Editing a nanobody against a Fic family protein

The target is a Fic family protein from Bacillota, possibly a single domain of it.

Target sequence: MEITDDSREIQNLKKTIEYASSNLQVGNKISYELVNEMHRIILDSVRGSQRNPGQIRTTQNWIGPRGCTIDTATFVPPIPEEVYGLLKNLYEYMNDEFEDPLLVNIALSHMQFETIHAYKDGNGRLGRALIPVQMAMLDQSTPILYMSEILELYKPSYQRNLMECRRGNVSGYIKFFLQCIIDQCNAYITSWIESKKYIKKT

Starting nanobody: QVQLVESGGGLVQVGGSLRLSCVVSGSFVFLFLMGWYRQAPGKRREMVADITGRGSTNYAGSVKGRFTISRDNAKKTSYLQMNNVKPEDTGVYYCRLNPFSDYWGQGTQVTVSS

Predicted starting complex, target first:
């Protein structure tokens, strides 16, 4: 039943975020090793579990409609030989306090992580897991913000905005990403209000 | 949009020095990996050096110890300091940005004379 797989994917998402946050709290940084372990946890016993969990790809991949070839792909990520160098630059960006505001750093980091597409499978799930991990790096009191629901709701716009950012529309993508954060926060507020209604009726 | 303009090329004697600059116009983000590549006549374009947003550097073996890459984020500029140049350093030098596109500057010619 798909509910069982969806439930395990949600639990894995929670586990991998807790793993990463625990490591960062004790002074470790975002690294190949940390993100590889996040990938292994996120793919545990779910779809993609047979596609090299915890291992950066050594082959070319591509992004597009199910069943597409590299020639018909919407996007072809970097060649495998560039992946480690690009991840080094990205992880340094994620670990440092550059002059970029935190939410801008997170938005651009997410776009670049998805662009590098460093794993055989699970890139989307892992890229979304890194969002709350980065938020917690600055302020440990920040609630965990699970973006998967809102990004799935806006999937066509999300995919279009990633491509537009790759083509140079950086500000449009940042605006879209920030709006997704707002909408996800509002969804949480709505759910909390409905929970209080049930409690009060008793 | 983002544009790249190289400058500083020219004629230099063997053993001499030259400094190349690449200015980014348009949107600039610290996430850019800034690189220099070169192409000799009849050869493929090859990586020379790159530098991360934080300043970590990487060099081709043929230039290590002779060339130095640096960046000035406030000026949106990368620099390639070429010292002790050799005839095999002759070529068109291009700057490159990642991650957004395979965008390359127009190139600047470096010619090493004996």

The site spans the target's helical residues from Glu82 to Tyr93, from Leu108 to Ile116 and around Arg166, plus nearby loops. Nothing here is measured: every structure and effect is a prediction.

Each design is compared with the parent sequence, the best one so far, which stays in place unless a replacement is stated. Target residues are labelled as such, and all others belong to the binder. Numbering is sequential, not an antibody scheme.

Does T52E/R54I/S101Y bind more tightly than the parent sequence?

Result: No, it is predicted to bind far less tightly. In CDR2, Thr52 hydrogen-bonds to target Glu92 and Arg54 forms a salt bridge with target Asp96. Both links vanish and the pose changes: Glu52 meets target Arg167, Ile54 target Phe75, and CDR3's Tyr101 target Asp100. Adding negative charge and removing positive charge probably suits the original acidic patch poorly.

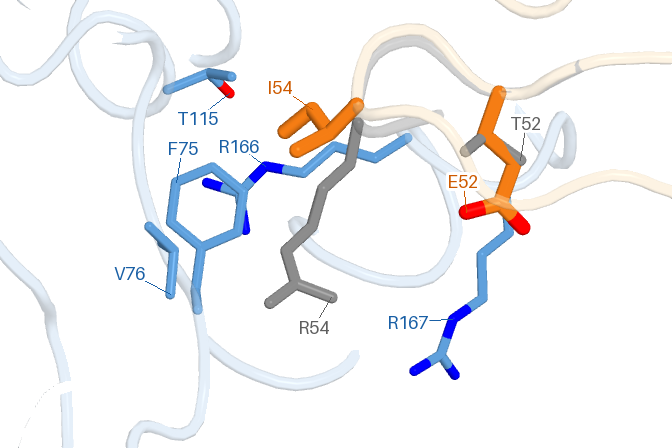
R54I and T52E near target Phe75 and Arg167, with the old binder laid onto the new pose, old side chains gray, new ones orange and target residues blue. Here and below, any dashes link polar atoms that lie close in one sampled model; the text goes by what most predictions agree on, which may be fewer bonds.

Does F30G/F32Y tend to improve or spoil binding?

Result: It improves predicted binding and becomes the parent sequence. In CDR1, Gly30 gives up most of Phe30's packing around target Tyr93 and Phe98, while Phe28 settles against target Asp100, Val104 and Leu108. Tyr32, like Phe32, only grazes target Asn89. Glycine may let the loop rearrange, though neither edit is tested alone.

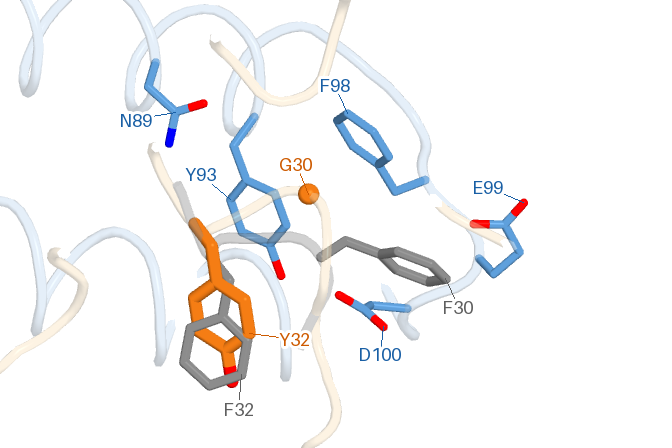
F30G and F32Y near target Asn89, Tyr93 and Phe98.

Is Y32L/F100S an improvement?

Result: No, it is a predicted step backward. Phe100 in CDR3 nestles among target Leu108, Met111, Gln112, Cys165, Arg166 and Val170, whereas Ser100 merely brushes target Phe75, Pro78 and Thr115. Position 32 remains peripheral, so vacating this largely hydrophobic pocket is the likelier cause.

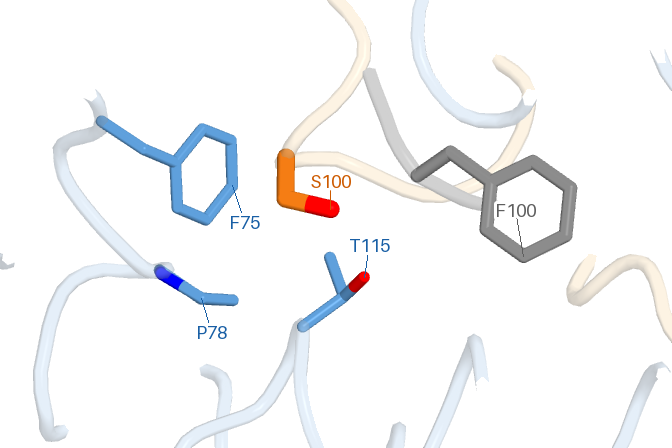
F100S near target Phe75, Pro78 and Thr115, with the old binder laid onto the new pose.

How does Y32I/G53A/S56V compare with the parent sequence?

Result: Modelled binding is much weaker. Val56 touches target Glu92 but lacks the hydroxyl through which Ser56 bonds to it. Ala53 keeps the backbone bond to target Asn89, and Ile32 stays marginal. Phe28 also leaves its patch, so the lost hydrogen bond may be only part of the cost.

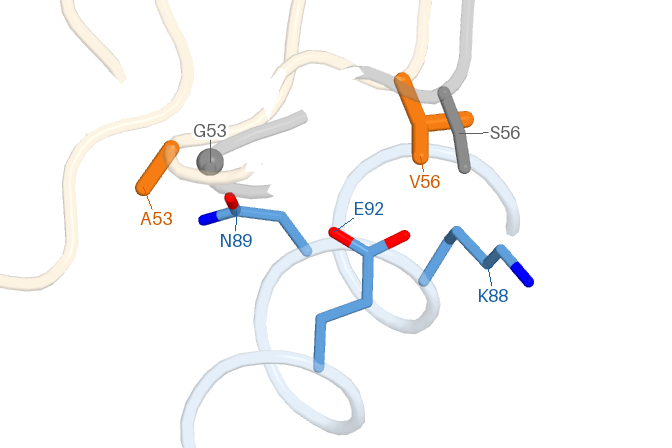
S56V and G53A near target Lys88, Asn89 and Glu92.

What is F28L/R54N likely to do to binding?

Result: Likely diminish it, by the prediction. The smaller Leu28 retains only a faint touch on target Val170 from Phe28's broad, mostly hydrophobic patch. Neutral Asn54 replaces the salt bridge to target Asp96 with a hydrogen bond. Either loss could matter.

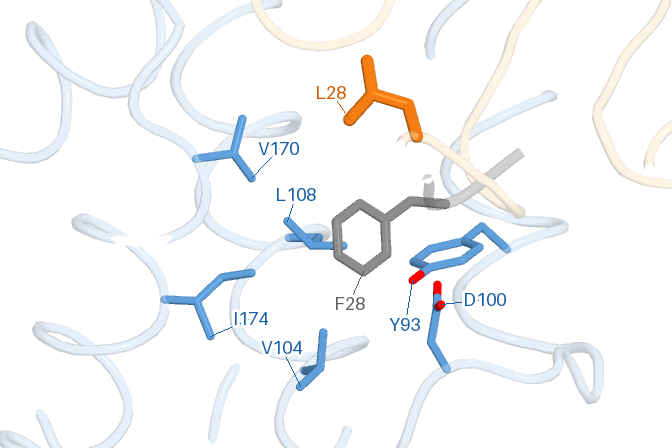
F28L near target Val104, Leu108, Val170 and Ile174.

Does R54H/P99Y bind more tightly?

Result: No, it is predicted to bind about as tightly. His54 trades the salt bridge for a hydrogen bond to target Asp96 and still lies against target Glu92. Tyr99 reaches target Val170, where Pro99 only skims target Gln112, and Asn98 gains a hydrogen bond to that glutamine. These gains may offset the lost charge.

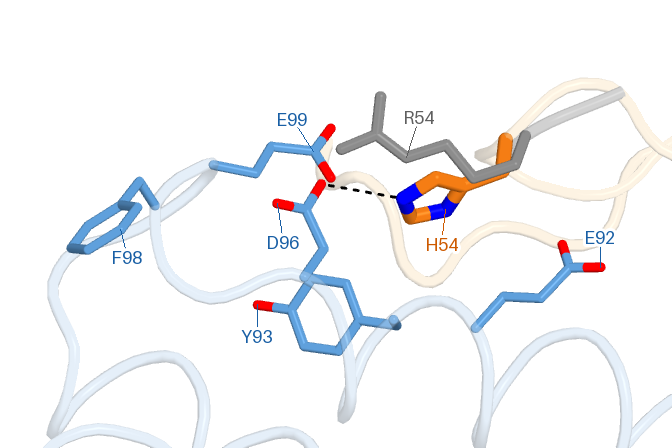
R54H near target Glu92, Asp96 and Phe98.

Does T52N/N98W help or harm binding?

Result: It does great harm to predicted binding. Asn52 still bonds to target Glu92 but loses threonine's packing on target Lys88, Asn89 and Glu92. Trp98 adds target Pro78 to Asn98's contact with target Leu86, while Phe28 is displaced. Threonine's compact, branched shape may matter alongside its hydroxyl.

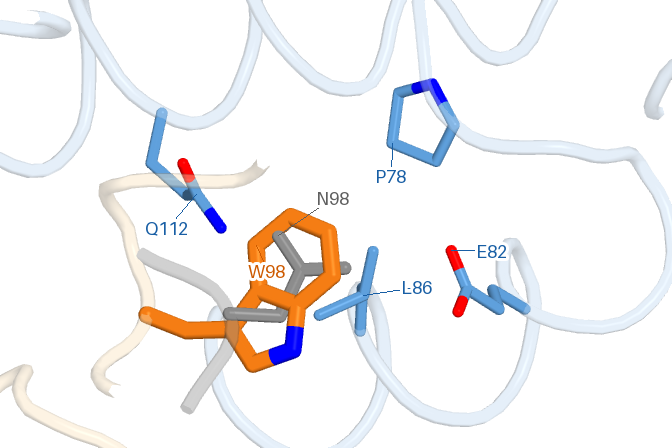
N98W near target Pro78, Leu86 and Gln112.

Does L31I/G53S/S56I improve on the parent sequence?

Result: No, it is a large predicted setback. Ile31 keeps Leu31's contacts and adds target Leu108, and Ser53 gains a hydrogen bond to target Asn89. However, Ile56 cannot bond to target Glu92, and Phe28 loses contacts. As with valine, a nonpolar side chain at 56 may fit this charged surface poorly.

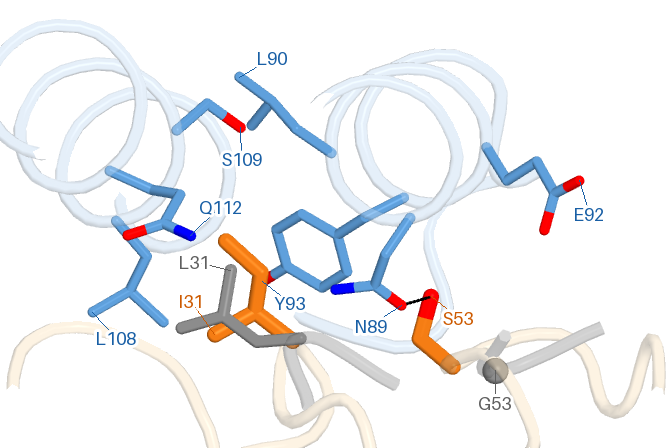
L31I and G53S near target Asn89, Tyr93 and Leu108.

How does T52E/G53S bind relative to the parent sequence?

Result: Far more weakly, as computed. Glu52 gains a salt bridge with target Lys88 but puts negative charge beside target Glu92, threonine's former hydrogen-bond partner. Ser53 adds bonds to target Asn89, and Phe28 again slips away. Repulsion plausibly outweighs the new bonds.

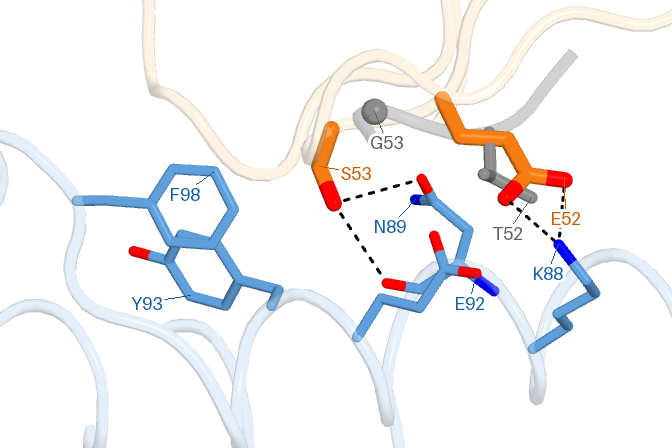
T52E and G53S near target Lys88, Asn89 and Glu92.

What effect is expected from L31H/L33I?

Result: A sharp fall in predicted binding. His31 stays against target Tyr93, adds target Leu108 and hydrogen-bonds to target Gln112. Ile33 keeps Leu33's contacts with target Leu86 and Asn89. Burying polar histidine may be costly, as may the accompanying displacement of Phe28.

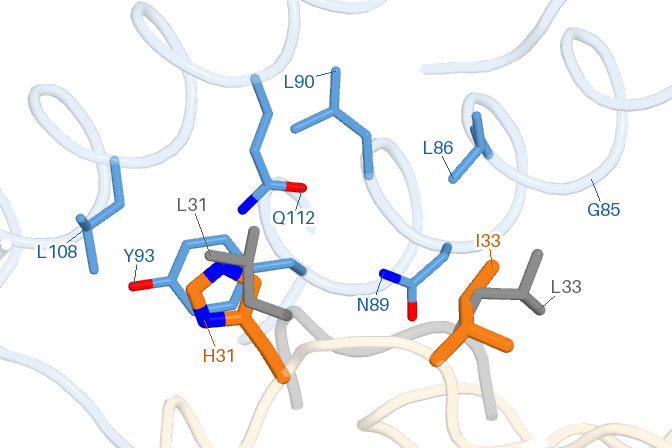
L31H and L33I near target Leu86, Asn89, Tyr93 and Gln112.

Is L33I/R54K a tighter binder than the parent sequence?

Result: No, it is predicted to be far weaker. Ile33 loses target Leu86. Lys54 touches target Glu92 but drops arginine's salt bridge to target Asp96 and its packing on target Phe98. Positive charge alone apparently cannot replace arginine's reach and flat, hydrogen-bonding tip.

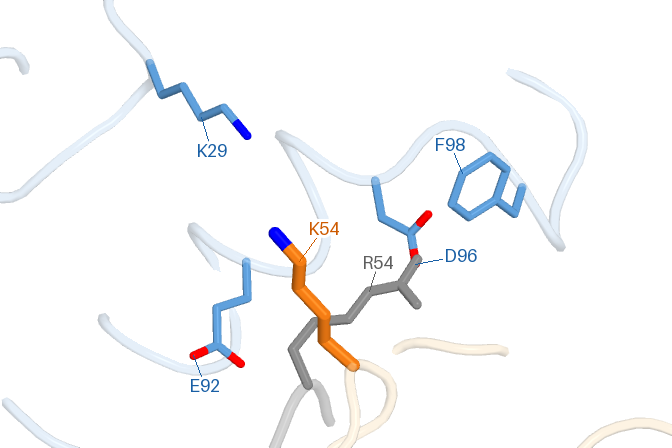
R54K near target Glu92, Asp96 and Phe98.

Does L33V/G53F tend to strengthen or weaken binding?

Result: It weakens predicted binding. The shorter Val33 no longer reaches target Leu86. Phe53 spreads over target Glu92, Tyr93, Asp96 and Glu99, while Arg54 loses packing on target Asp96 and Phe98. The ring may crowd its neighbour on this acidic surface.

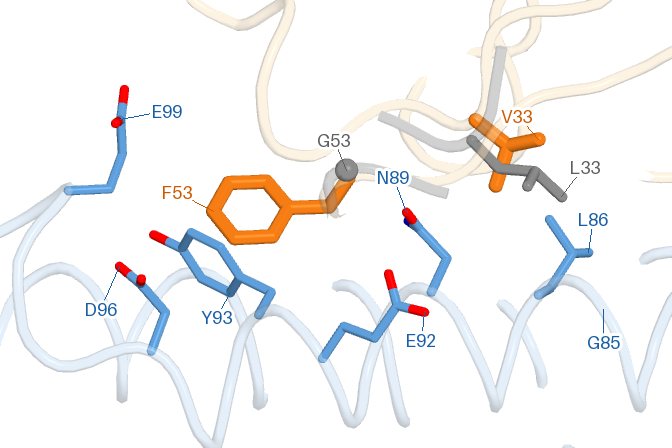
G53F and L33V near target Leu86, Glu92, Tyr93 and Asp96.

Is G53H/R54T a step forward?

Result: No, the prediction is a long step back. His53 hydrogen-bonds to target Asp96 and Thr54 to target Glu92, but the salt bridge and several Phe28 contacts disappear. The new polar contacts seem insufficient to compensate.

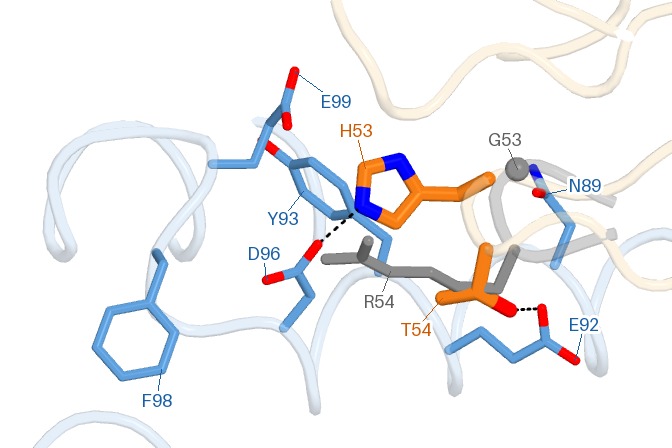
G53H and R54T near target Glu92, Tyr93 and Asp96.

How does Y32F/R96L bind compared with the parent sequence?

Result: It is predicted to bind much more weakly. Phe32 grazes target Asn89 just as tyrosine does. In CDR3, Leu96 abandons Arg96's salt bridge with target Glu82 and finds no lasting partner, making the lost charge pair the likelier explanation.

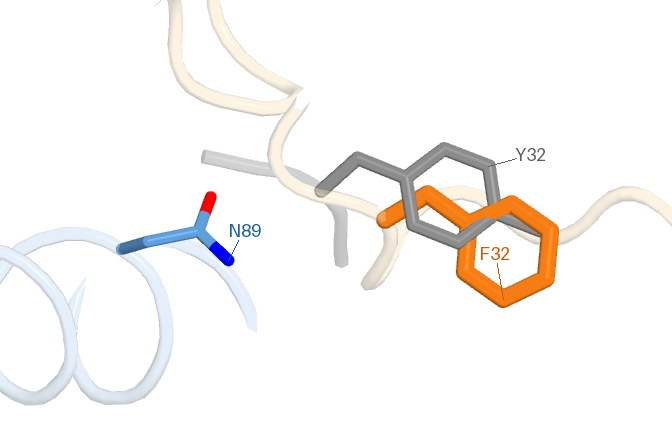
Y32F beside target Asn89.

What is G53I/N98F/P99L likely to do?

Result: Likely enhance binding, by the prediction, and it becomes the parent sequence. Ile53 keeps the backbone bond to target Asn89 and adds packing on that residue and target Phe98. The binder's Phe98 extends beyond target Leu86 to target Pro78, Gln112 and Thr115, with a backbone bond to the glutamine. Leu99 remains marginal, and Ser56 now bonds to target Lys88. Added nonpolar packing probably helps, though no edit is isolated. Phe28 loses contacts here too, so they are evidently not indispensable.

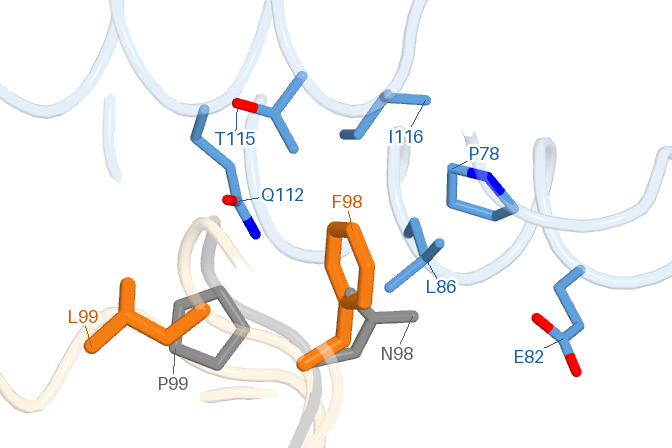
N98F and P99L near target Pro78, Leu86, Gln112 and Thr115.

Does L33I/F98Y bind more tightly than the parent sequence?

Result: No, predicted binding is about equal. Tyr98 preserves most of phenylalanine's contacts, suggesting room for a hydroxyl. Ile33 loses target Gly85 and Leu86 with little net effect, hinting that the accompanying edits drive the earlier L33I losses.

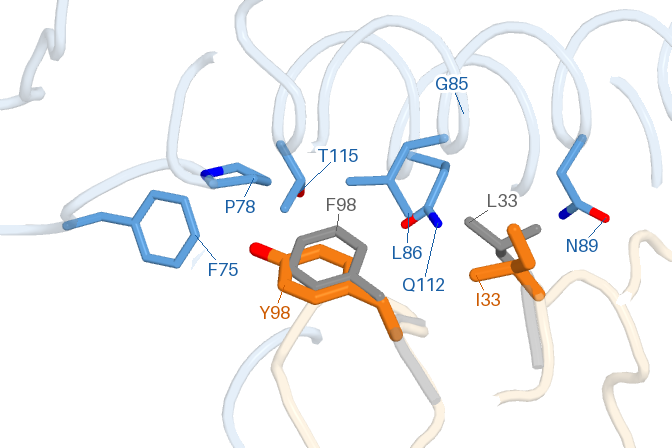
F98Y and L33I near target Pro78, Leu86, Asn89 and Thr115.

Does F98W/S101I improve or spoil binding?

Result: It seems to do neither in the prediction. Trp98 keeps target Pro78 and Leu86 but loses target Gln112 and Thr115. Ile101 rests on target Arg166, which serine scarcely reaches, perhaps compensating. Tryptophan's tolerance here casts suspicion on Asn52 in T52N/N98W, although the parent sequence differs.

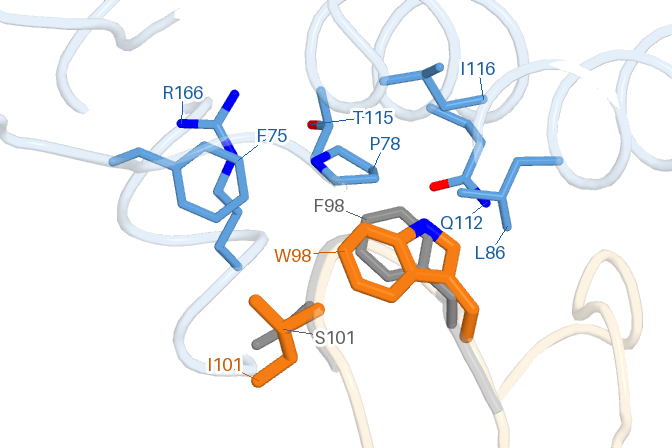
F98W and S101I near target Pro78, Leu86 and Arg166.

Is L99H/F100D an improvement?

Result: No, it is a major predicted decline. Asp100 leaves phenylalanine's hydrophobic pocket and forms a salt bridge with target Arg166, whose backbone also bonds to His99. As with Ser100, a small polar side chain appears unable to replace the ring.

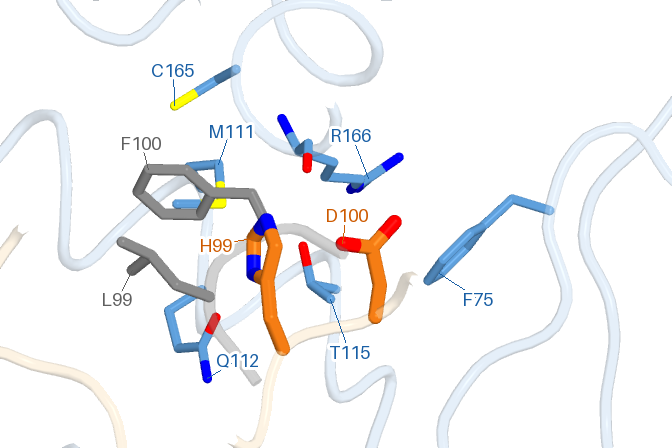
F100D and L99H near target Met111, Cys165 and Arg166, with the old binder laid onto the new pose.

The best design carries F30G/F32Y/G53I/N98F/P99L. Its predicted binding is far better than the starting nanobody's, and its interface is modelled with confidence.

Final sequence: QVQLVESGGGLVQVGGSLRLSCVVSGSFVGLYLMGWYRQAPGKRREMVADITIRGSTNYAGSVKGRFTISRDNAKKTSYLQMNNVKPEDTGVYYCRLFLFSDYWGQGTQVTVSS

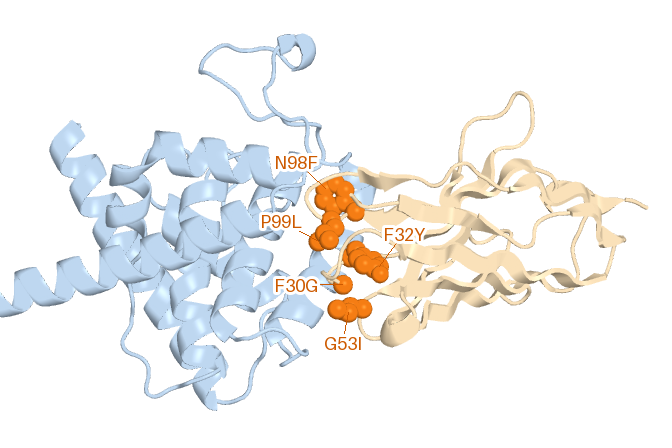
The final complex, with the target pale blue, the binder pale orange and side chains that differ from the start as orange spheres.

Because the edits come in groups, preferences at single positions are inferences. The predictions favor phenylalanine at 100 for the pocket around target Met111 and Val170, and an aromatic ring at 98 against target Pro78 and Leu86. They also favor aliphatic packing from Leu31 on target Tyr93 and Leu108 and from Ile53 on target Asn89 and Phe98, with a flexible Gly30 in CDR1.

On the charged surface, they favor Arg96 opposite target Glu82, Arg54 opposite target Asp96, and small hydroxyl side chains at 52 and 56 beside target Lys88 and Glu92. They argue against glutamate at 52, nonpolar residues at 56 or 96, and small polar residues at 100, even when these offer a new salt bridge.